# Nanobody mutants against an antibiotic biosynthesis monooxygenase

The target was an antibiotic biosynthesis monooxygenase from Arcobacteraceae.

Target sequence: MHIVLRKFKVEKGFLKKLSEKFLNDSDIQKADGFIKMEFFSNEKKVDFDTGILKIYWESKDSFSKWKKSPDHVEGHKDNKGLPKEVVDITIESYEFVAERIKG

Starting nanobody, numbered sequentially along the chain: QVQLVESGGGLVQPGGRLRLSCAASGFIRRIGEIQWYRQSPGTERELVAAILLGDGDTDYGDSVKGRFTISRDNAKTTVYLEMNSLKPEDTATYYCSADTSFSYYWGRGTQVTVSS

All structures and binding outcomes here were computed, and none was measured.

Mutant 1. Gly32Trp + Ser103Gln ranked far lower than the starting design, which remained the incumbent. Gly32 in CDR1 had grazed target Ile89 and Ile91, while Ser103 in CDR3 had hydrogen-bonded to the backbone of target Gly81. The mutant could not be placed reliably on the target, so neither mutation could be singled out.

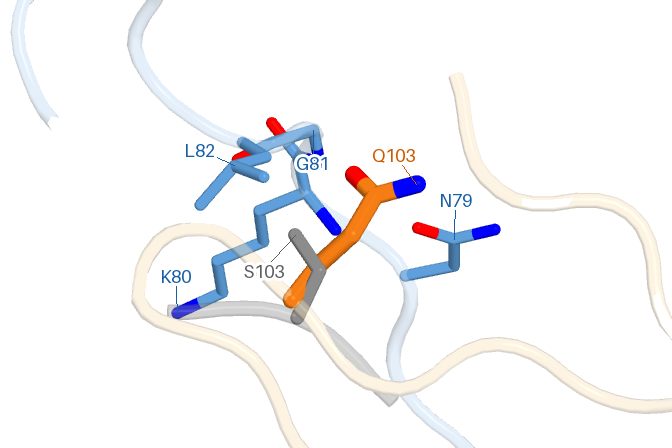
Ser103Gln is overlaid on the earlier pose near target Asn79, Lys80, Gly81 and Leu82, with the old side chain gray, the new one orange and target residues blue. Only one of the repeated predictions is pictured each time, with dashes for its possible hydrogen bonds; only those that persist from model to model count as bonds in the text.

Mutant 2. Leu52Gln raised predicted affinity and became the incumbent. The CDR2 leucine had rested against Ile91 and Glu92 on a target strand. Glutamine kept the Ile91 contact and hydrogen-bonded to target Ser93, while binder Asp57 lost its own bond to that serine. A side chain with a polar tip probably suited this partly polar stretch better.

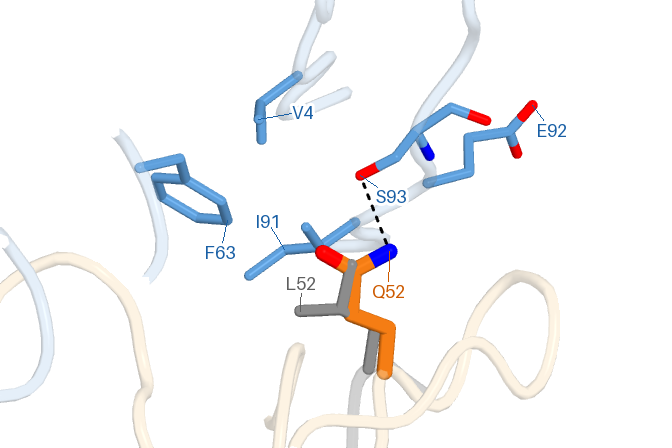
Leu52Gln is shown with target Ile91, Glu92 and Ser93.

Mutant 3. Asp59Ser was expected to hurt binding. The CDR2 aspartate had hydrogen-bonded to Ser64 on a target helix. Serine bonded to target Lys67 instead, and the backbone of binder Tyr60 lost its bond to target Lys68. Removing a negative charge beside these lysines may have been the cost.

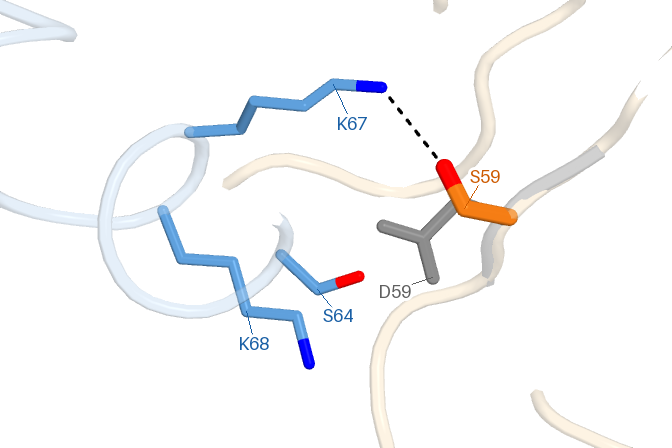
Asp59Ser is shown with target Ser64, Lys67 and Lys68.

Mutant 4. For Asp99Asn + Tyr105Ile, predicted affinity was much lower. In CDR3, Asp99 had formed a salt bridge with target Arg6, which the neutral asparagine only brushed. Tyr105 had lain against target Asn79 and bonded to the backbone of Leu82, whereas isoleucine found no lasting contact. Either loss could have contributed.

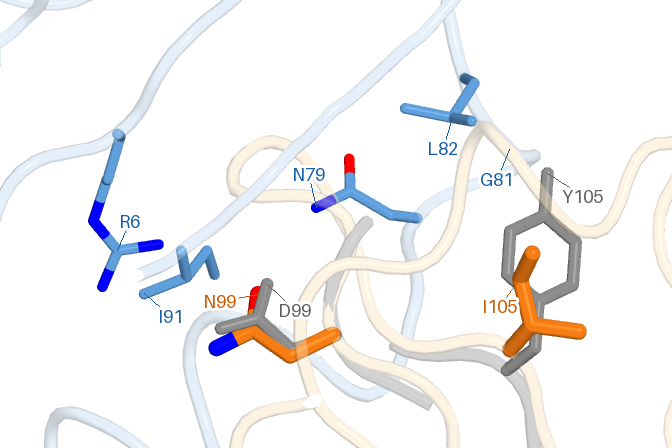
Asp99Asn and Tyr105Ile are shown with target Arg6, Asn79, Leu82 and Ile91.

Mutant 5. Asp99Trp ranked lower than the incumbent. Tryptophan gave up the salt bridge and made only glancing contact with target Arg6 and Ile91. Binder Ser101 also lost its hydrogen bond to Arg6. Together with the asparagine mutant, this suggested that position 99 needed its negative charge.

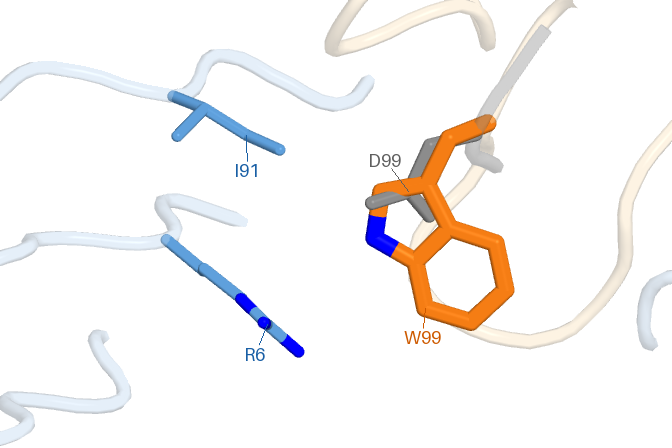
Asp99Trp is shown with target Arg6 and Ile91.

Mutant 6. With Arg30Ala, predicted affinity was higher, and the mutation was carried forward alongside Leu52Gln. The CDR1 arginine had lain across target Leu82, Val86 and Ile89 and bonded to the Val86 backbone. Alanine still touched Leu82 and Ile89, and binder Phe27 now settled against target Leu82, Val86 and Val87. Trimming the long, charged side chain apparently let an aromatic ring cover this hydrophobic patch.

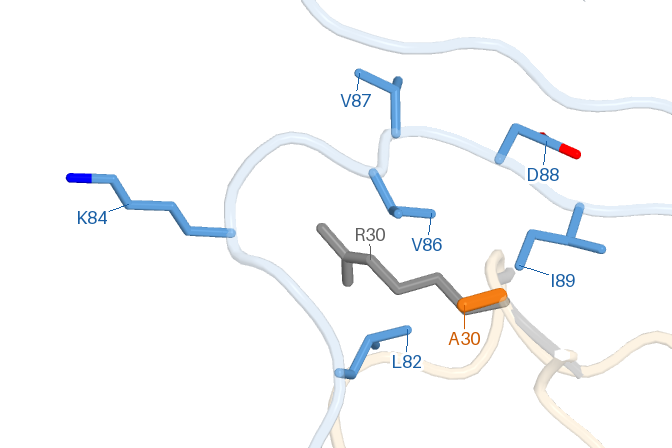
Arg30Ala is shown with target Leu82, Val86, Val87 and Ile89.

Mutant 7. Thr100Leu lowered predicted affinity. The CDR3 threonine had only skimmed target Leu82 and Ile89. Leucine made fuller contact with Leu82, but binder Phe102 lost touch with target Ile89. The added bulk may have disturbed the seating of that nearby ring.

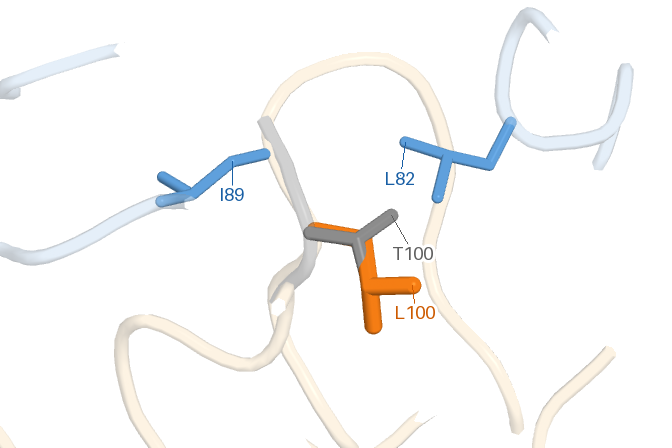
Thr100Leu is shown with target Leu82 and Ile89.

Mutant 8. Ser103Ala ranked about level with the incumbent and was not kept. The serine had hydrogen-bonded to target Asn79 and to the backbone of Lys80 and Gly81, while alanine simply rested against Gly81. Those bonds to a target loop seemed to add little, perhaps because water could replace them.

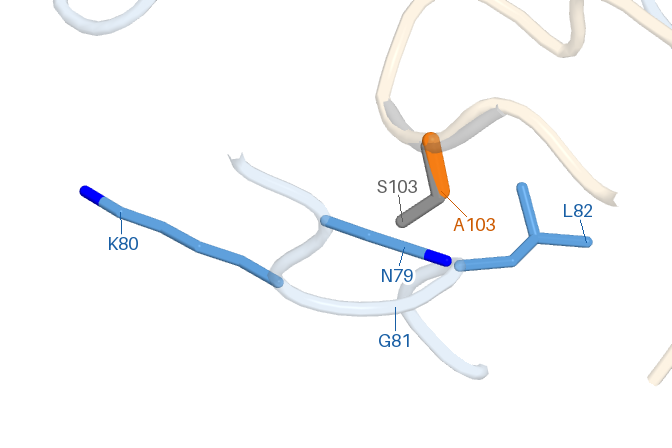
Ser103Ala is shown with target Asn79, Lys80, Gly81 and Leu82.

Mutant 9. Gly32Ala was expected to hurt binding. The new methyl group pressed against target Ile91, which glycine had only grazed. However, binder Gly54 lost its backbone hydrogen bond to Ile91, and binder Phe102 came away from target Phe8. Even a small side chain appeared to crowd the approach to the strand, which would also fit the earlier tryptophan mutant.

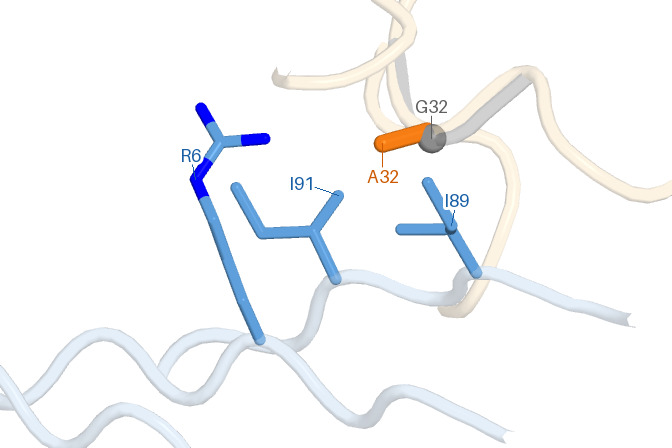
Gly32Ala is shown with target Arg6, Ile89 and Ile91.

Mutant 10. Phe27Asp + Tyr104Glu ranked far lower. Of the hydrophobic patch covered by Phe27, aspartate reached only target Leu82, losing Val86 and Val87. In CDR3, glutamate still touched target His76 but lacked the tyrosine's hydrogen bond to it. Both mutations traded an aromatic ring for a charge, and their effects could not be separated.

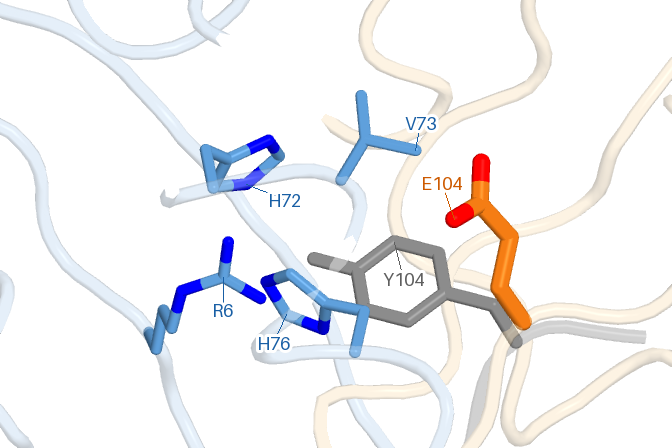
Tyr104Glu is shown with target His72, Val73 and His76.

Mutant 11. Predicted affinity fell sharply with Glu33Leu + Asp59Asn. Glu33 in CDR1 and Asp59 in CDR2 had both formed salt bridges with target Lys67, and Asp59 had also bonded to target Ser64. The mutant yielded no trustworthy complex. Stripping the acidic partners from Lys67 was a plausible cause, though neither mutation was tried alone.

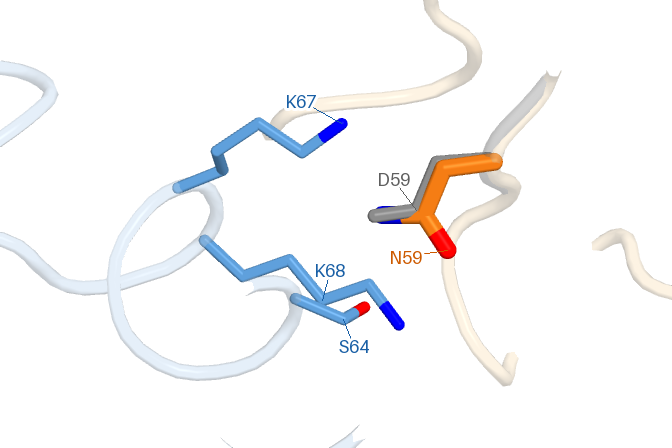
Asp59Asn is overlaid on the earlier pose near target Ser64, Lys67 and Lys68.

Mutant 12. Ser101Leu was expected to hurt binding substantially. The CDR3 serine had hydrogen-bonded to target Arg6 while nestling against Phe8, Phe22 and Ile89. Leucine touched Arg6 and the phenylalanines but could not make that bond, and binder Phe102 lost target Phe8 and Ile89. Despite its hydrophobic lining, the site seemed to favor a small polar residue.

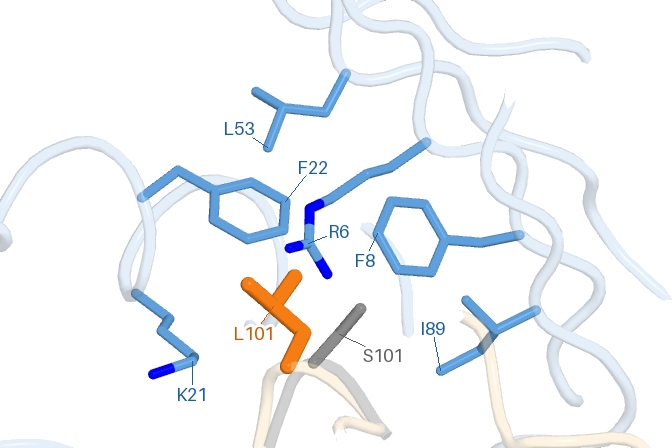
Ser101Leu is shown with target Arg6, Phe8, Phe22 and Ile89.

Mutant 13. Gly32Glu gave much lower predicted affinity. Unlike glycine, glutamate formed salt bridges with target Arg6 and Lys67 and leaned on Ile91, but the binder shifted. Binder Arg29 lost its backbone hydrogen bond to target Ile89, Ala30 left that residue, and Glu33 lost its bridge to Lys67. As with alanine, a side chain here seemed to cost more in fit than it gained in contacts.

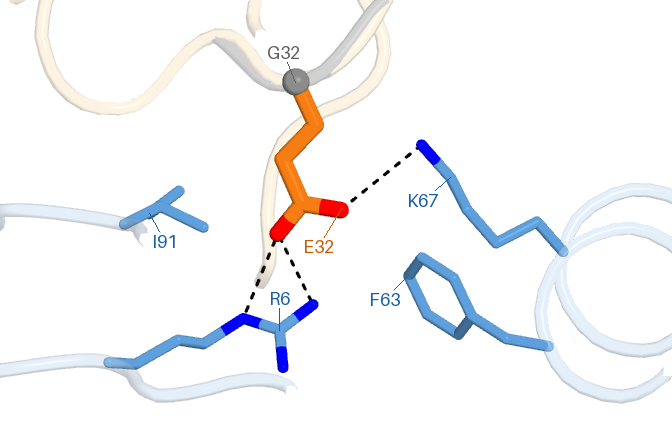
Gly32Glu is shown with target Arg6, Phe63, Lys67 and Ile91, with the old binder overlaid on the new pose.

Mutant 14. Gln35Ile + Gly54Ala ranked higher, and both mutations joined the incumbent. Binder position 35 made no persistent target contact before or after. In CDR2, Gly54 had formed a backbone hydrogen bond with target Ile91, whereas alanine lay against Thr90 and Glu92. That packing may have helped, but an indirect effect of Ile35 on the nanobody could not be excluded.

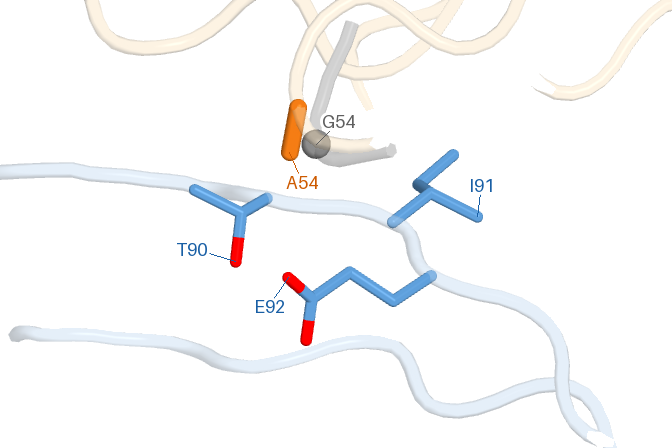
Gly54Ala is shown with target Thr90, Ile91 and Glu92.

Mutant 15. Asp57Phe + Ser101Asp ranked far below the incumbent. In CDR2, phenylalanine touched target Lys60 but gave up the aspartate's salt bridge to it. Asp101 formed a salt bridge with target Arg6 but lost the serine's contacts with Phe8 and Ile89. The binder moved, breaking the backbone bond between its Arg29 and target Ile89. Either mutation could have driven the shift.

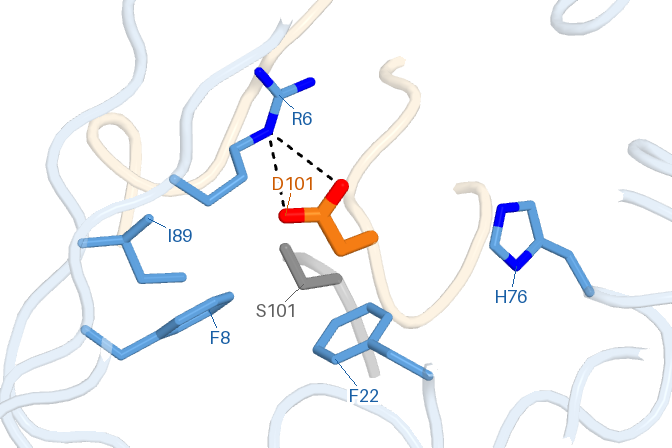
Ser101Asp is shown with target Arg6, Phe8, Phe22 and Ile89.

Mutant 16. For Ser101Trp, predicted affinity was far lower. Tryptophan reached beyond the serine's site to target Ile28, Met37, Leu53, Ile55 and Trp66, but lost the hydrogen bond to Arg6. The pose changed, separating binder Arg29 from the backbone of target Ile89 and binder Gln52 from target Ile91. Every replacement tried here was larger than serine, which pointed to a size limit.

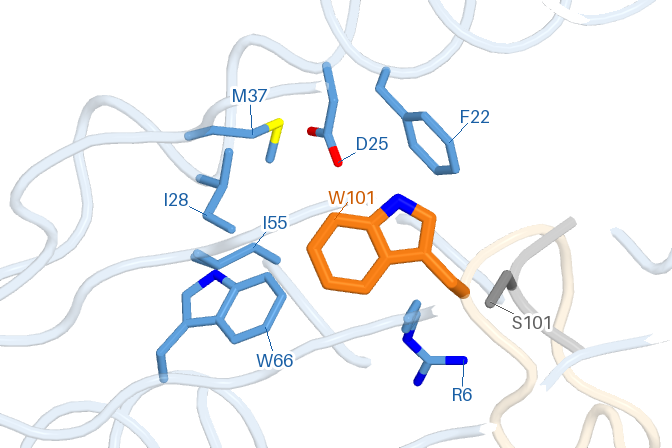
Ser101Trp is shown with target Arg6, Phe22, Ile28, Met37, Ile55 and Trp66.

Mutant 17. Gly32Asp + Phe102Asn was expected to hurt binding severely. Phe102 in CDR3 had filled a largely hydrophobic pocket formed by target Phe8, Leu18, Lys21, Leu82, Pro83, Val86 and Ile89. No dependable binding arrangement emerged for the mutant. Asparagine was probably a poor match for that pocket, but other side chains at binder position 32 had been unfavorable on their own, so the cause stayed ambiguous.

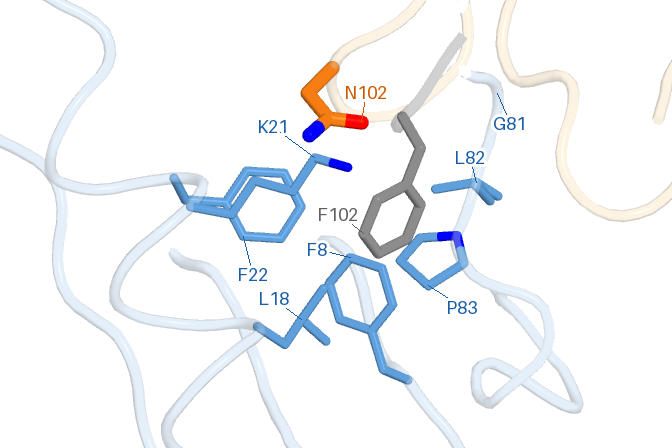
Phe102Asn is shown with target Phe8, Leu18, Lys21, Leu82 and Pro83.

Mutant 18. Tyr104Asn ranked lower. Tyrosine had both rested against and hydrogen-bonded to target His76, while asparagine bonded to the backbone of His72 instead. Farther away, binder Asp59 and Tyr60 lost their polar contacts with target Lys68. The ring may have helped seat the binder against His76, a reading consistent with the earlier glutamate mutant.

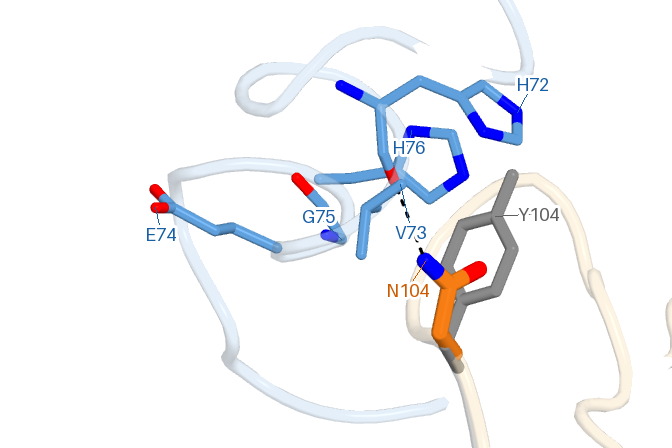
Tyr104Asn is shown with target His72, Val73 and His76.

Mutant 19. Ser103Thr left predicted affinity essentially unchanged and was not adopted. Threonine stayed against target Gly81 but hydrogen-bonded to the backbone of Asp78 rather than Gly81. Like the alanine mutant, it suggested that this position accepted small side chains whatever their exact bonding.

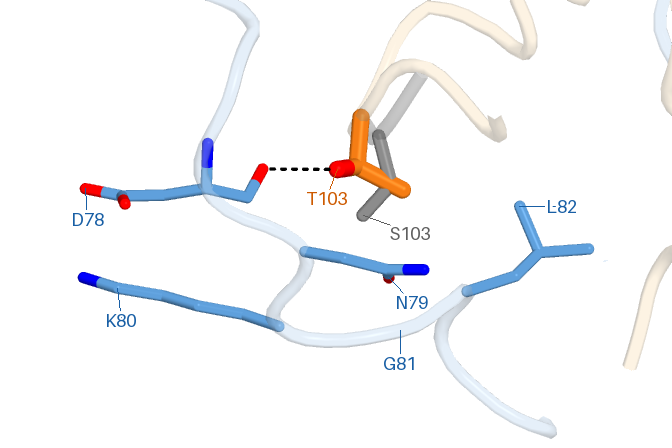
Ser103Thr is shown with target Asp78, Asn79, Lys80 and Gly81.

The best design overall was mutant 14, carrying Arg30Ala + Gln35Ile + Leu52Gln + Gly54Ala. It ranked far higher than the starting nanobody, and its interface was predicted with confidence.

Final sequence: QVQLVESGGGLVQPGGRLRLSCAASGFIRAIGEIIWYRQSPGTERELVAAIQLADGDTDYGDSVKGRFTISRDNAKTTVYLEMNSLKPEDTATYYCSADTSFSYYWGRGTQVTVSS

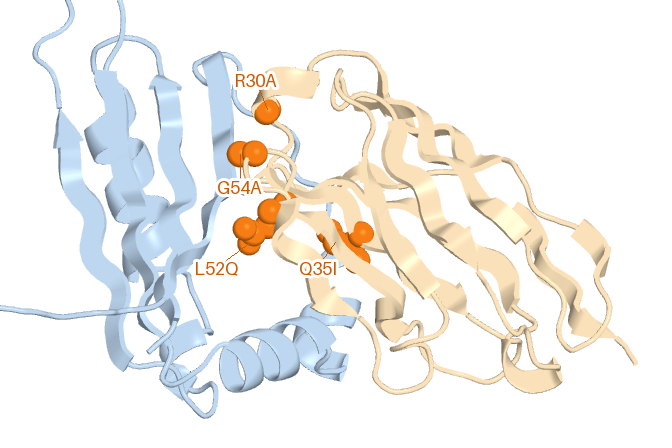
The whole final complex is shown with the target pale blue, the binder pale orange and the side chains that differ from the start as orange spheres.

The predictions favored a binder that covered the target's hydrophobic surfaces with aromatic rings. In the final model, binder Phe102 filled the pocket between target Phe8, Leu18 and Leu82, and binder Phe27 covered target Leu82, Val86 and Val87, helped by a small alanine at binder position 30. Neither phenylalanine was mutated alone, so their importance rested on contacts and paired mutations. Against target His76, tyrosine was preferred to asparagine at binder position 104.

Acidic residues were favored opposite the target's basic ones: binder Asp99 at Arg6, Glu33 and Asp59 at Lys67 and Lys68, and Asp57 at Lys60. The evidence was most direct for Asp99 and Asp59. Along the target strand from Ile89 to Ser93, the preferred arrangement kept the backbone bond from binder Arg29, placed a polar glutamine at position 52, and included Ala54 together with Ile35.

The changes to avoid were any side chain at binder Gly32 and added bulk at Thr100 or Ser101, where new contacts came at the expense of existing ones and predicted affinity fell. Binder position 103 was more forgiving, with serine, alanine and threonine all ranking about the same.